Q: What are the starting sequences, and how does the binder sit?

Target, a bacterial metallo-beta-lactamase domain-containing protein: MKKEVLYDNGTIQWTVLARDPNKPESIIDTNEYIIQVGDESMLLDPGGMEIFPSVLSMVSEVIELSSIKAYLCSHQDPDIMSSLPMWMELTPNAKVYVSWLWNGFIAHFGYKFAPNLYPVPDEGMHVKLGDQHLQLIPAHYLHSSGNFHLFDPESKILFSGDVGAALLPNDADLYVSDFSSHIHYMQMFHQRWMPSNSAKDMWLARVRKLGVEMMCPQHGAIFRGDDVERFFDWFDALQVGKAQRLT

Starting nanobody: QVQLVETGGGLVQTGGSLRLSCKASGRGFRIYWMGWFRQAPGKERDFVAKIFWEIGMKTYADSVKGRFTISRDNASNMVYLLMNNLKPEDTAVYYCAAEGFEVSDDLLGPLSDYWGQGTQVTVSS

Predicted starting complex, target first:
Amino acid sequence: MKKEVLYDNGTIQWTVLARDPNKPESIIDTNEYIIQVGDESMLLDPGGMEIFPSVLSMVSEVIELSSIKAYLCSHQDPDIMSSLPMWMELTPNAKVYVSWLWNGFIAHFGYKFAPNLYPVPDEGMHVKLGDQHLQLIPAHYLHSSGNFHLFDPESKILFSGDVGAALLPNDADLYVSDFSSHIHYMQMFHQRWMPSNSAKDMWLARVRKLGVEMMCPQHGAIFRGDDVERFFDWFDALQVGKAQRLT
Amino acid sequence: QVQLVETGGGLVQTGGSLRLSCKASGRGFRIYWMGWFRQAPGKERDFVAKIFWEIGMKTYADSVKGRFTISRDNASNMVYLLMNNLKPEDTAVYYCAAEGFEVSDDLLGPLSDYWGQGTQVTVSS
Repeated sequence: MKKEVLYDNGTIQWTVLARDPNKPESIIDTNEYIIQVGDESMLLDPGGMEIFPSVLSMVSEVIELSSIKAYLCSHQDPDIMSSLPMWMELTPNAKVYVSWLWNGFIAHFGYKFAPNLYPVPDEGMHVKLGDQHLQLIPAHYLHSSGNFHLFDPESKILFSGDVGAALLPNDADLYVSDFSSHIHYMQMFHQRWMPSNSAKDMWLARVRKLGVEMMCPQHGAIFRGDDVERFFDWFDALQVGKAQRLT
Repeated sequence: QVQLVETGGGLVQTGGSLRLSCKASGRGFRIYWMGWFRQAPGKERDFVAKIFWEIGMKTYADSVKGRFTISRDNASNMVYLLMNNLKPEDTAVYYCAAEGFEVSDDLLGPLSDYWGQGTQVTVSS
């Protein structure tokens, strides 16, 4: 698993844990993000159960586990959050932010971590980490019906969950190197998994106002510089919700 | 300004019941959750129960599960704690607490914390 510092201004630091060449080939590669503000930390989409030992090992090299005050789960999928029961054993006082839609479903992991669940309203909300305020941005139907991204106004980094996701070769760079060729690795996913053009349009209207300088998806490569606006323009033009009806 | 006012504390025998009430008053806030904490003499303040306001999701400390019930009345901004089968170890000052969103044009937030003055609950053997 590769560790990379994405941003550090002395106040807030972003670290990604990405692409492990030793990950089982049967699972989808995922990016885990750590945000640090002083002695407080937050994990974004902490990952699936299968990778938990590797993610735990790498997280422990970056931060003290006791510094973890919160988790964001962008949505309910197993590759996002199936490791939560293990994380809750290690960090029993940390808050778990997730759409209110999933609380009853998450209870199937066991009700003992219910006090840790902080249901996010559909409008989104601010969350505090240290002296900084992060923004949970609505992303419903992209692809999950209860879905949140995270924007950090200080770094201008947007954690975009499955928006911008790509399934890349093992030797691909961490950052998008050529946007035009990158489209090949993400187009079918966005067309098939994102069910609603109106949801896409609403999300784009919101995120274009934020002044995003780096977009960090949960799968694949990170968009920076001009590639952020190239992604927004490409996604804007893309027709989504393409599934073949069998009738 | 949001104010939390508790009522319903008192003295009760082991095995008895009490009902605490708390009213949130004020303007310009949207309640995220309301709940109860308690503090025994010489101890830190401990979580008891909370209810997420709009969706009604309830959480309880393990020490009170099955004995205490939190409920709310959204119309009156009231939260209640029904305490059954009380034990001497439940003796504490019980504080009403809330987090609320400041009114925003777009995104909810930021959260502010509110505390009541506390009400004494004493459980005699």

A: Structures and outcomes here are computed, not measured, with each effect based on a predicted interface score. Numbering is sequential along each chain, not by an antibody scheme.

In the binder's CDR1, Arg30 forms a salt bridge with target Glu123, while Tyr32 rests on target Tyr118 and Met125 and hydrogen-bonds to the Pro119 backbone. In CDR2, Phe52, Ile55 and Met57 surround target Pro119, Lys50 hydrogen-bonds to Tyr118, and Thr59 meets Ala114 and Pro115. In CDR3, Phe101, Leu107 and Leu108 gather around target Met125, with Leu108 bonding backbone to backbone with His126.

Q: What does the first trial, E102D+S104R+G109Y in CDR3, do?

A: Predicted affinity increases, making this the baseline. Binder Gly109 only grazes target His126, whereas Tyr109 lies against His126 and His133 and hydrogen-bonds to the latter. Positions 102 and 104 make no steady contact before or after. The new ring is a plausible cause, though no mutation is tested alone.

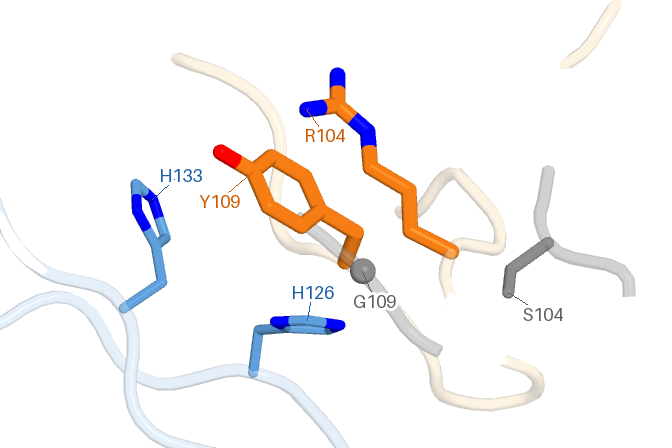
G109Y and S104R near target His126 and His133, with old side chains gray, new ones orange and target residues blue. Throughout, dashed lines are the polar contacts of just the one model drawn; the text goes by what most predictions agree on, which may be fewer bonds.

Q: What about F52Y+T59I in CDR2, plus E99Y in CDR3?

A: It ranks far lower. Binder Tyr52 keeps target Pro119 but trades phenylalanine's contact with Tyr118 for a hydrogen bond to the Leu117 backbone. Binder Lys50 also loses its bond to Tyr118. Ile59 still meets target Ala114, and position 99 stays out of contact. The added hydroxyl may disturb the packing around target Tyr118.

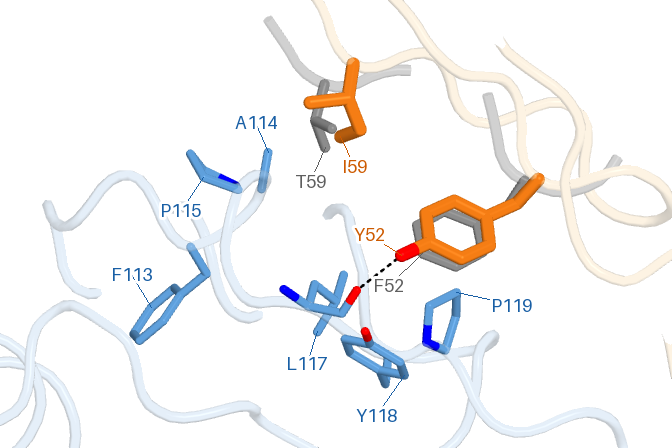
F52Y and T59I beside target Ala114, Leu117, Tyr118 and Pro119.

Q: And I55T+L107P+Y109F, across CDR2 and CDR3?

A: Predicted affinity decreases sharply. The smaller, polar Thr55 keeps target Trp100 but loses Pro119. Pro107 gives up leucine's contacts with target Gly124, His126 and Gln135, perhaps by constraining the loop. Phe109 still touches target His133 but has no hydroxyl to bond with it.

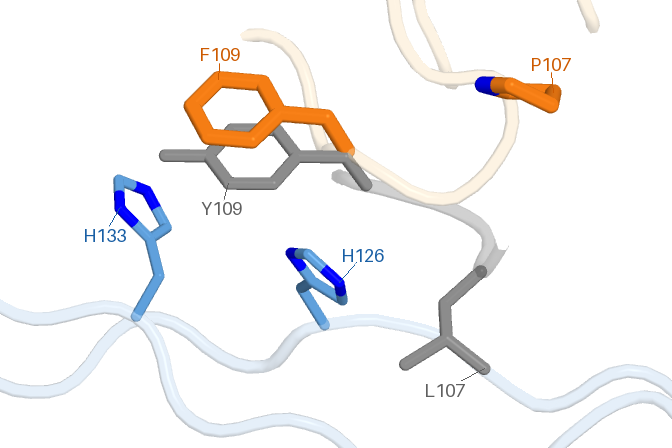
L107P and Y109F near target His126 and His133, with the old binder laid onto the new pose.

Q: How does R30K+Y32F+L108I, in CDR1 and CDR3, fare?

A: It is far inferior by the score. No reliable pose emerges, so the new contacts are unknown. Phenylalanine lacks the hydroxyl that likely links binder Tyr32 to the target Pro119 backbone, and isoleucine's branching could disturb Leu108's backbone pairing. Lysine keeps the charge facing target Glu123, with less reach.

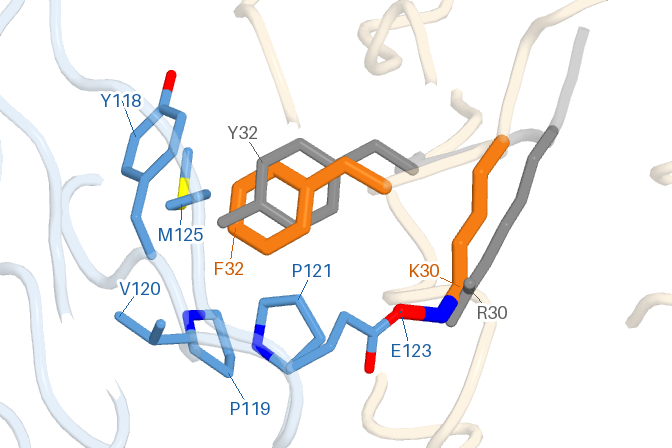
Y32F and R30K with target Tyr118, Pro119, Glu123 and Met125.

Q: What happens with I31P+L107M, in the same two loops?

A: It ranks lower. Binder Met107 keeps target Gly124 and Gln135, exchanging His126 for Met125 and Ile137. Position 31 has no steady contact either way. The contacts do not clearly explain the drop.

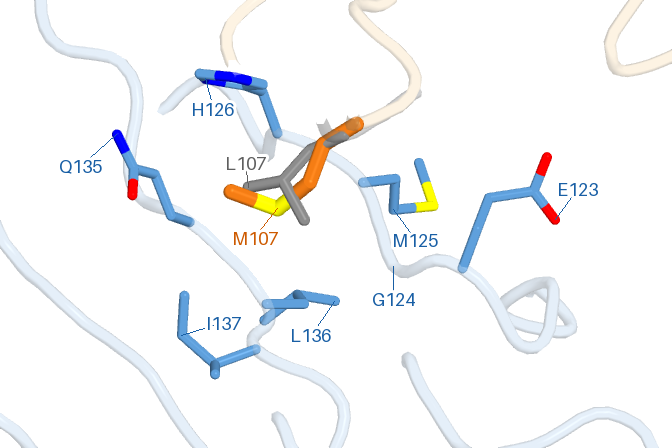
L107M among target Gly124, Met125, His126, Gln135 and Ile137.

Q: And T59S in CDR2 with D106Y+L108R in CDR3?

A: Predicted affinity decreases greatly. Binder Leu108 lies against target Pro121, Glu123 and Met125 and pairs with the Gly124 and His126 backbone, but Arg108 merely brushes His126. A charged side chain probably suits this largely nonpolar spot poorly. Tyr106 gains packing against target Glu123 and Gly124, while Ser59 hardly reaches Ala114.

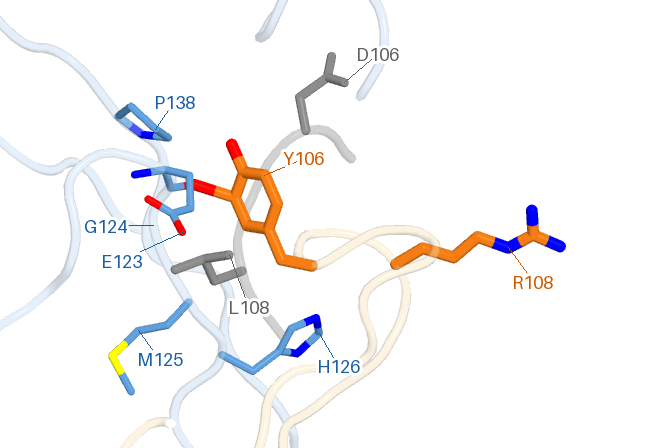
L108R and D106Y near target Glu123, Gly124, Met125 and His126, with the old binder laid onto the new pose.

Q: What comes of F101Y+D105E+D106L, all in CDR3?

A: This trial ranks much lower. Binder Tyr101 keeps target Met125 but loses Pro121, and the faint contacts of both aspartates vanish. Binder Leu108 also loses its backbone bond to target Gly124, suggesting a disturbed loop.

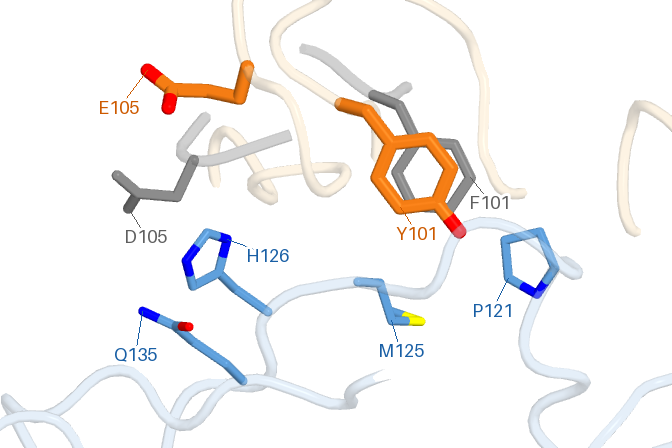
F101Y and D105E near target Pro121, Met125, His126 and Gln135.

Q: How about I55L+F101N+L107F, in CDR2 and CDR3?

A: By the score, it is far inferior. The pose shifts. Binder Leu55 retains target Trp100 and Pro119, but Asn101 only skims His126, and Phe107 loses all of leucine's steady contacts. A rigid ring may fit poorly there. Binder Glu99 gains a salt bridge with target Lys95, apparently without compensating.

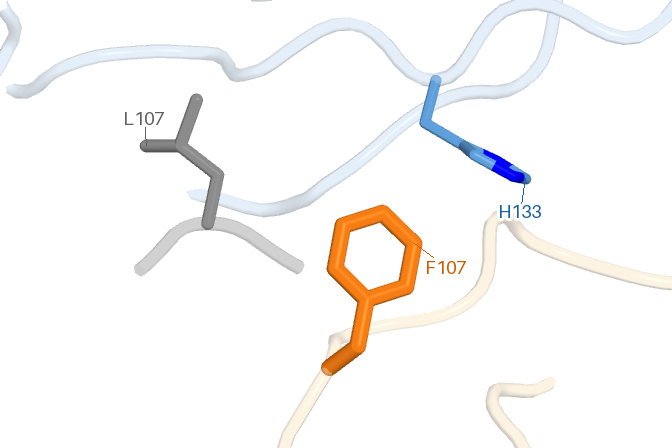
L107F and target His133, with the old binder laid onto the new pose.

Q: What does R30L+F101A, in CDR1 and CDR3, do?

A: Predicted affinity is essentially unchanged, and the baseline stays. The binder loses Arg30's salt bridge with target Glu123 and Phe101's packing against Pro121 and Met125, while its Asp105 gains a hydrogen bond to His126. Both original side chains seem dispensable here.

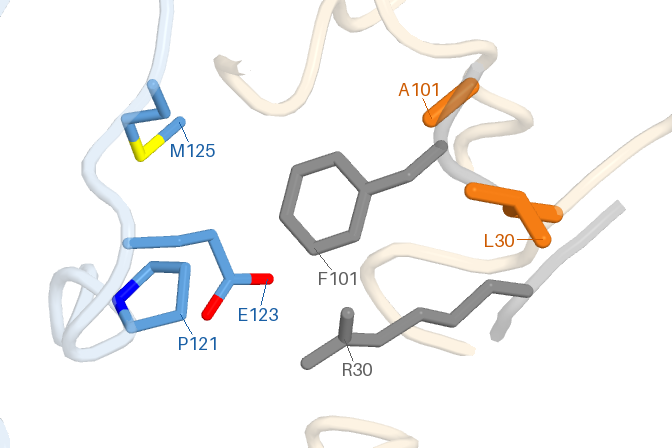
F101A and R30L with target Pro121, Glu123 and Met125.

Q: And W33A+I55P+L107V, one mutation in each CDR?

A: It ranks far below the baseline. Binder Ala33 loses a faint contact with target Tyr118, Pro55 leaves Trp100 and Pro119, and Val107 retains only His126. The pose moves, and binder Tyr32 loses its bond to the target backbone. Shrinking all three side chains probably removes too much support.

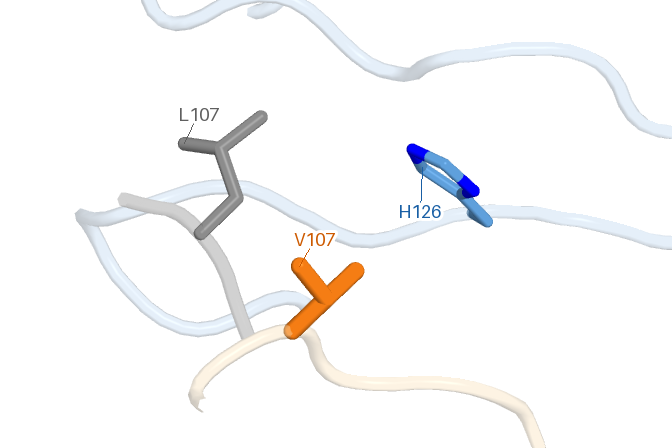
L107V and target His126, with the old binder laid onto the new pose.

Q: What about T59M in CDR2 with E99V+Y109K in CDR3?

A: Predicted affinity decreases steeply, and no trustworthy pose remains. Lysine cannot copy binder Tyr109's flat contact with the two target histidines, and methionine may crowd target Ala114 where Thr59 sits. Binder Glu99 has no steady contact to lose. The cause remains uncertain.

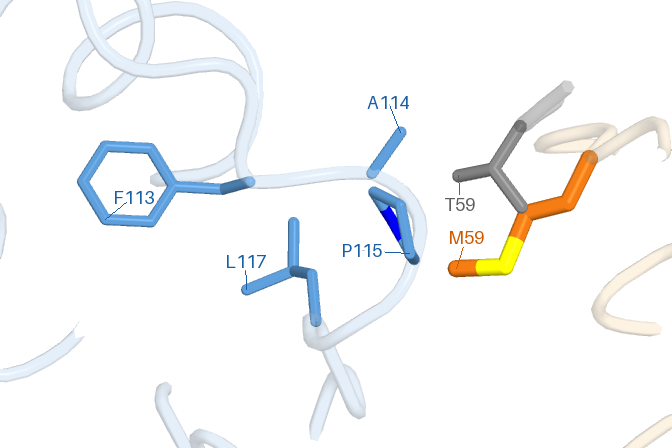
T59M near target Phe113, Ala114, Pro115 and Leu117.

Q: How does W33Y+L107M, in CDR1 and CDR3, compare?

A: It is inferior by the score. Binder Tyr33 grazes target Tyr118 just as tryptophan does. Met107 reaches target Met125, Leu136 and Ile137 but again loses His126, so touching more residues is no guarantee.

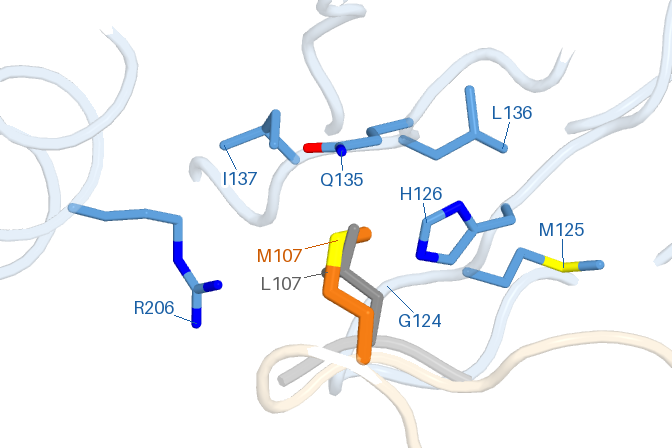
L107M with target Met125, His126, Gln135, Leu136 and Ile137.

Q: And F101V+L107M, both in CDR3?

A: Predicted affinity increases, and this becomes the baseline. Binder Val101 gives up target Pro121 and Met125, while Met107 adds Met125 and this time retains His126. Binder Pro110 gains target His133, and Arg30's salt bridge disappears. Removing the ring may let the flexible methionine settle differently, though valine's own effect is not isolated.

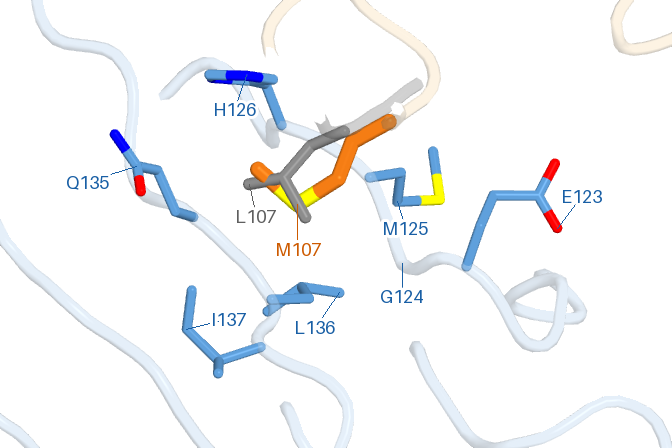
L107M against target Gly124, Met125, His126 and Gln135.

Q: What follows from I31P+W33Y in CDR1 plus S112T in CDR3?

A: It ranks higher and is carried forward. Binder positions 31 and 112 still make no steady contact, and Tyr33 only brushes target Tyr118. Elsewhere, framework Phe47 gains target Ala114, framework Asp62 meets target Lys112, and binder Ile55 reaches Pro121, while binder Lys50 and Phe52 leave Tyr118. The effect looks indirect. Both CDR1 mutations appear in earlier, lower-ranking trials, so context seems to matter.

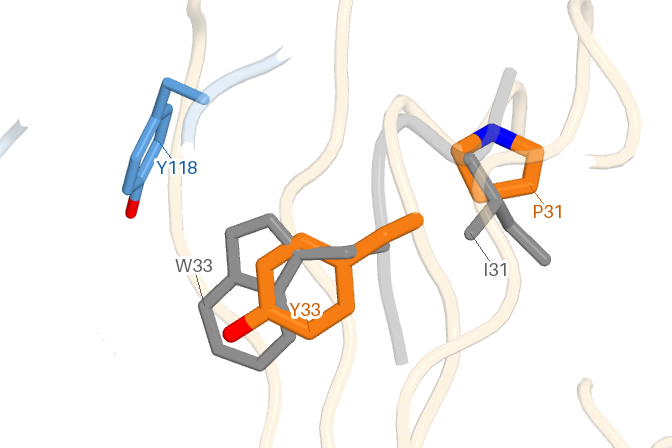
W33Y and I31P with target Tyr118.

Q: What about F52I in CDR2 with M107E+P110S in CDR3?

A: It ranks far lower, with no dependable pose. The mutations remove the binder's ring on target Pro119, put a charge where Met107 covers Gly124 through His126, and replace the proline against His126 and His133. Any of these could contribute.

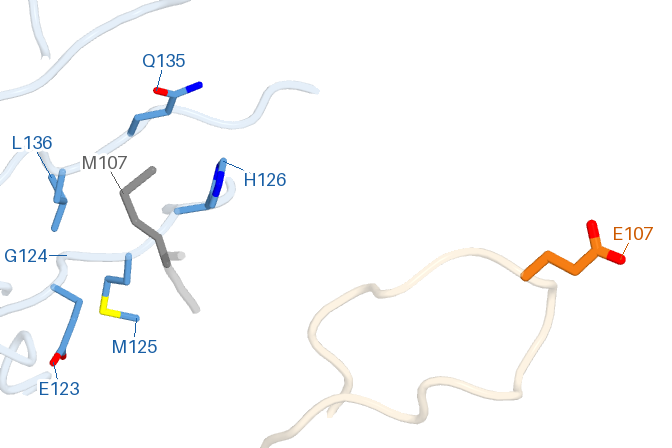
M107E near target Gly124, Met125, His126 and Gln135, with the variant laid onto the earlier design's pose.

Q: And G28S in CDR1 with R104D+M107L in CDR3?

A: Predicted affinity decreases substantially. Binder Asp104 keeps arginine's backbone bond to target His126, Leu107 touches the same residues as methionine, and position 28 stays out of contact. Binder Arg30, Lys50 and Phe52 regain earlier contacts, but the framework loses target Ala114 and Lys112. That loss or the charge reversal may matter, but the local contacts offer no explanation.

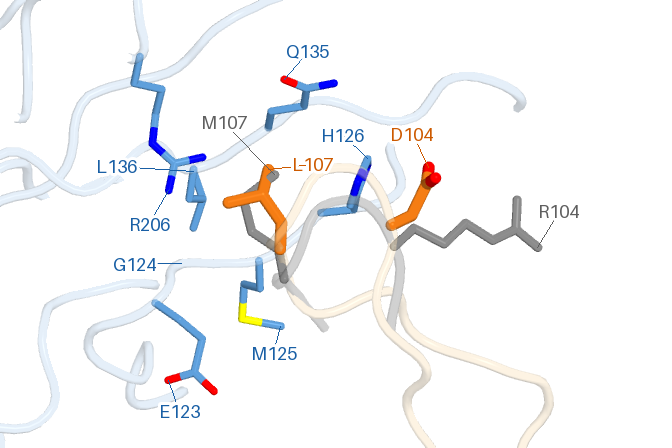
M107L and R104D near target Glu123, Gly124, Met125, His126 and Gln135.

Q: Which design is best overall?

A: The one carrying I31P+W33Y+F101V+E102D+S104R+L107M+G109Y+S112T, which ranks far above the start and has a confidently predicted interface.

Final nanobody: QVQLVETGGGLVQTGGSLRLSCKASGRGFRPYYMGWFRQAPGKERDFVAKIFWEIGMKTYADSVKGRFTISRDNASNMVYLLMNNLKPEDTAVYYCAAEGVDVRDDMLYPLTDYWGQGTQVTVSS

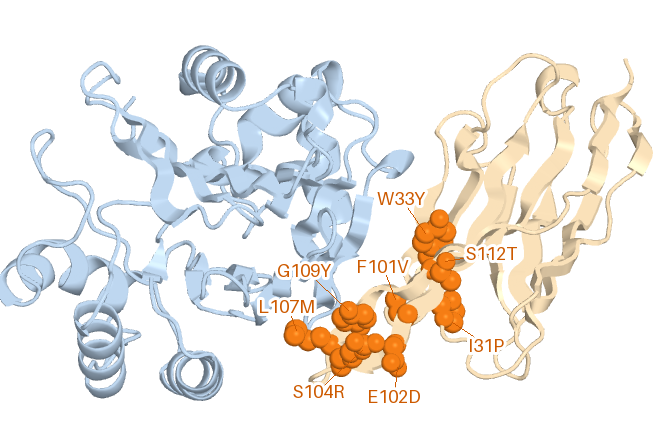
The whole final complex, with the target pale blue, the binder pale orange and side chains that differ from the start as orange spheres.

Q: What does this target want from a binder?

A: The predictions favor nonpolar cover around target Pro119 from binder Phe52, Ile55 and Met57, with Tyr32 bonding to the target backbone. In CDR3, they favor Leu108 pairing with the target His126 backbone, Tyr109 and Pro110 against His126 and His133, and a flexible, nonpolar Met107 when accompanied by Val101. Framework Phe47 and Asp62 add packing at target Ala114 and a salt bridge with Lys112. Binder Arg30's salt bridge and a ring at 101 appear optional.

The predictions disfavor combinations with proline, valine, phenylalanine or glutamate at binder 107, charges at 108 or 109, aspartate at 104, smaller residues at 55, or replacements for Phe52. Because mutations always come in groups, these preferences are inferences.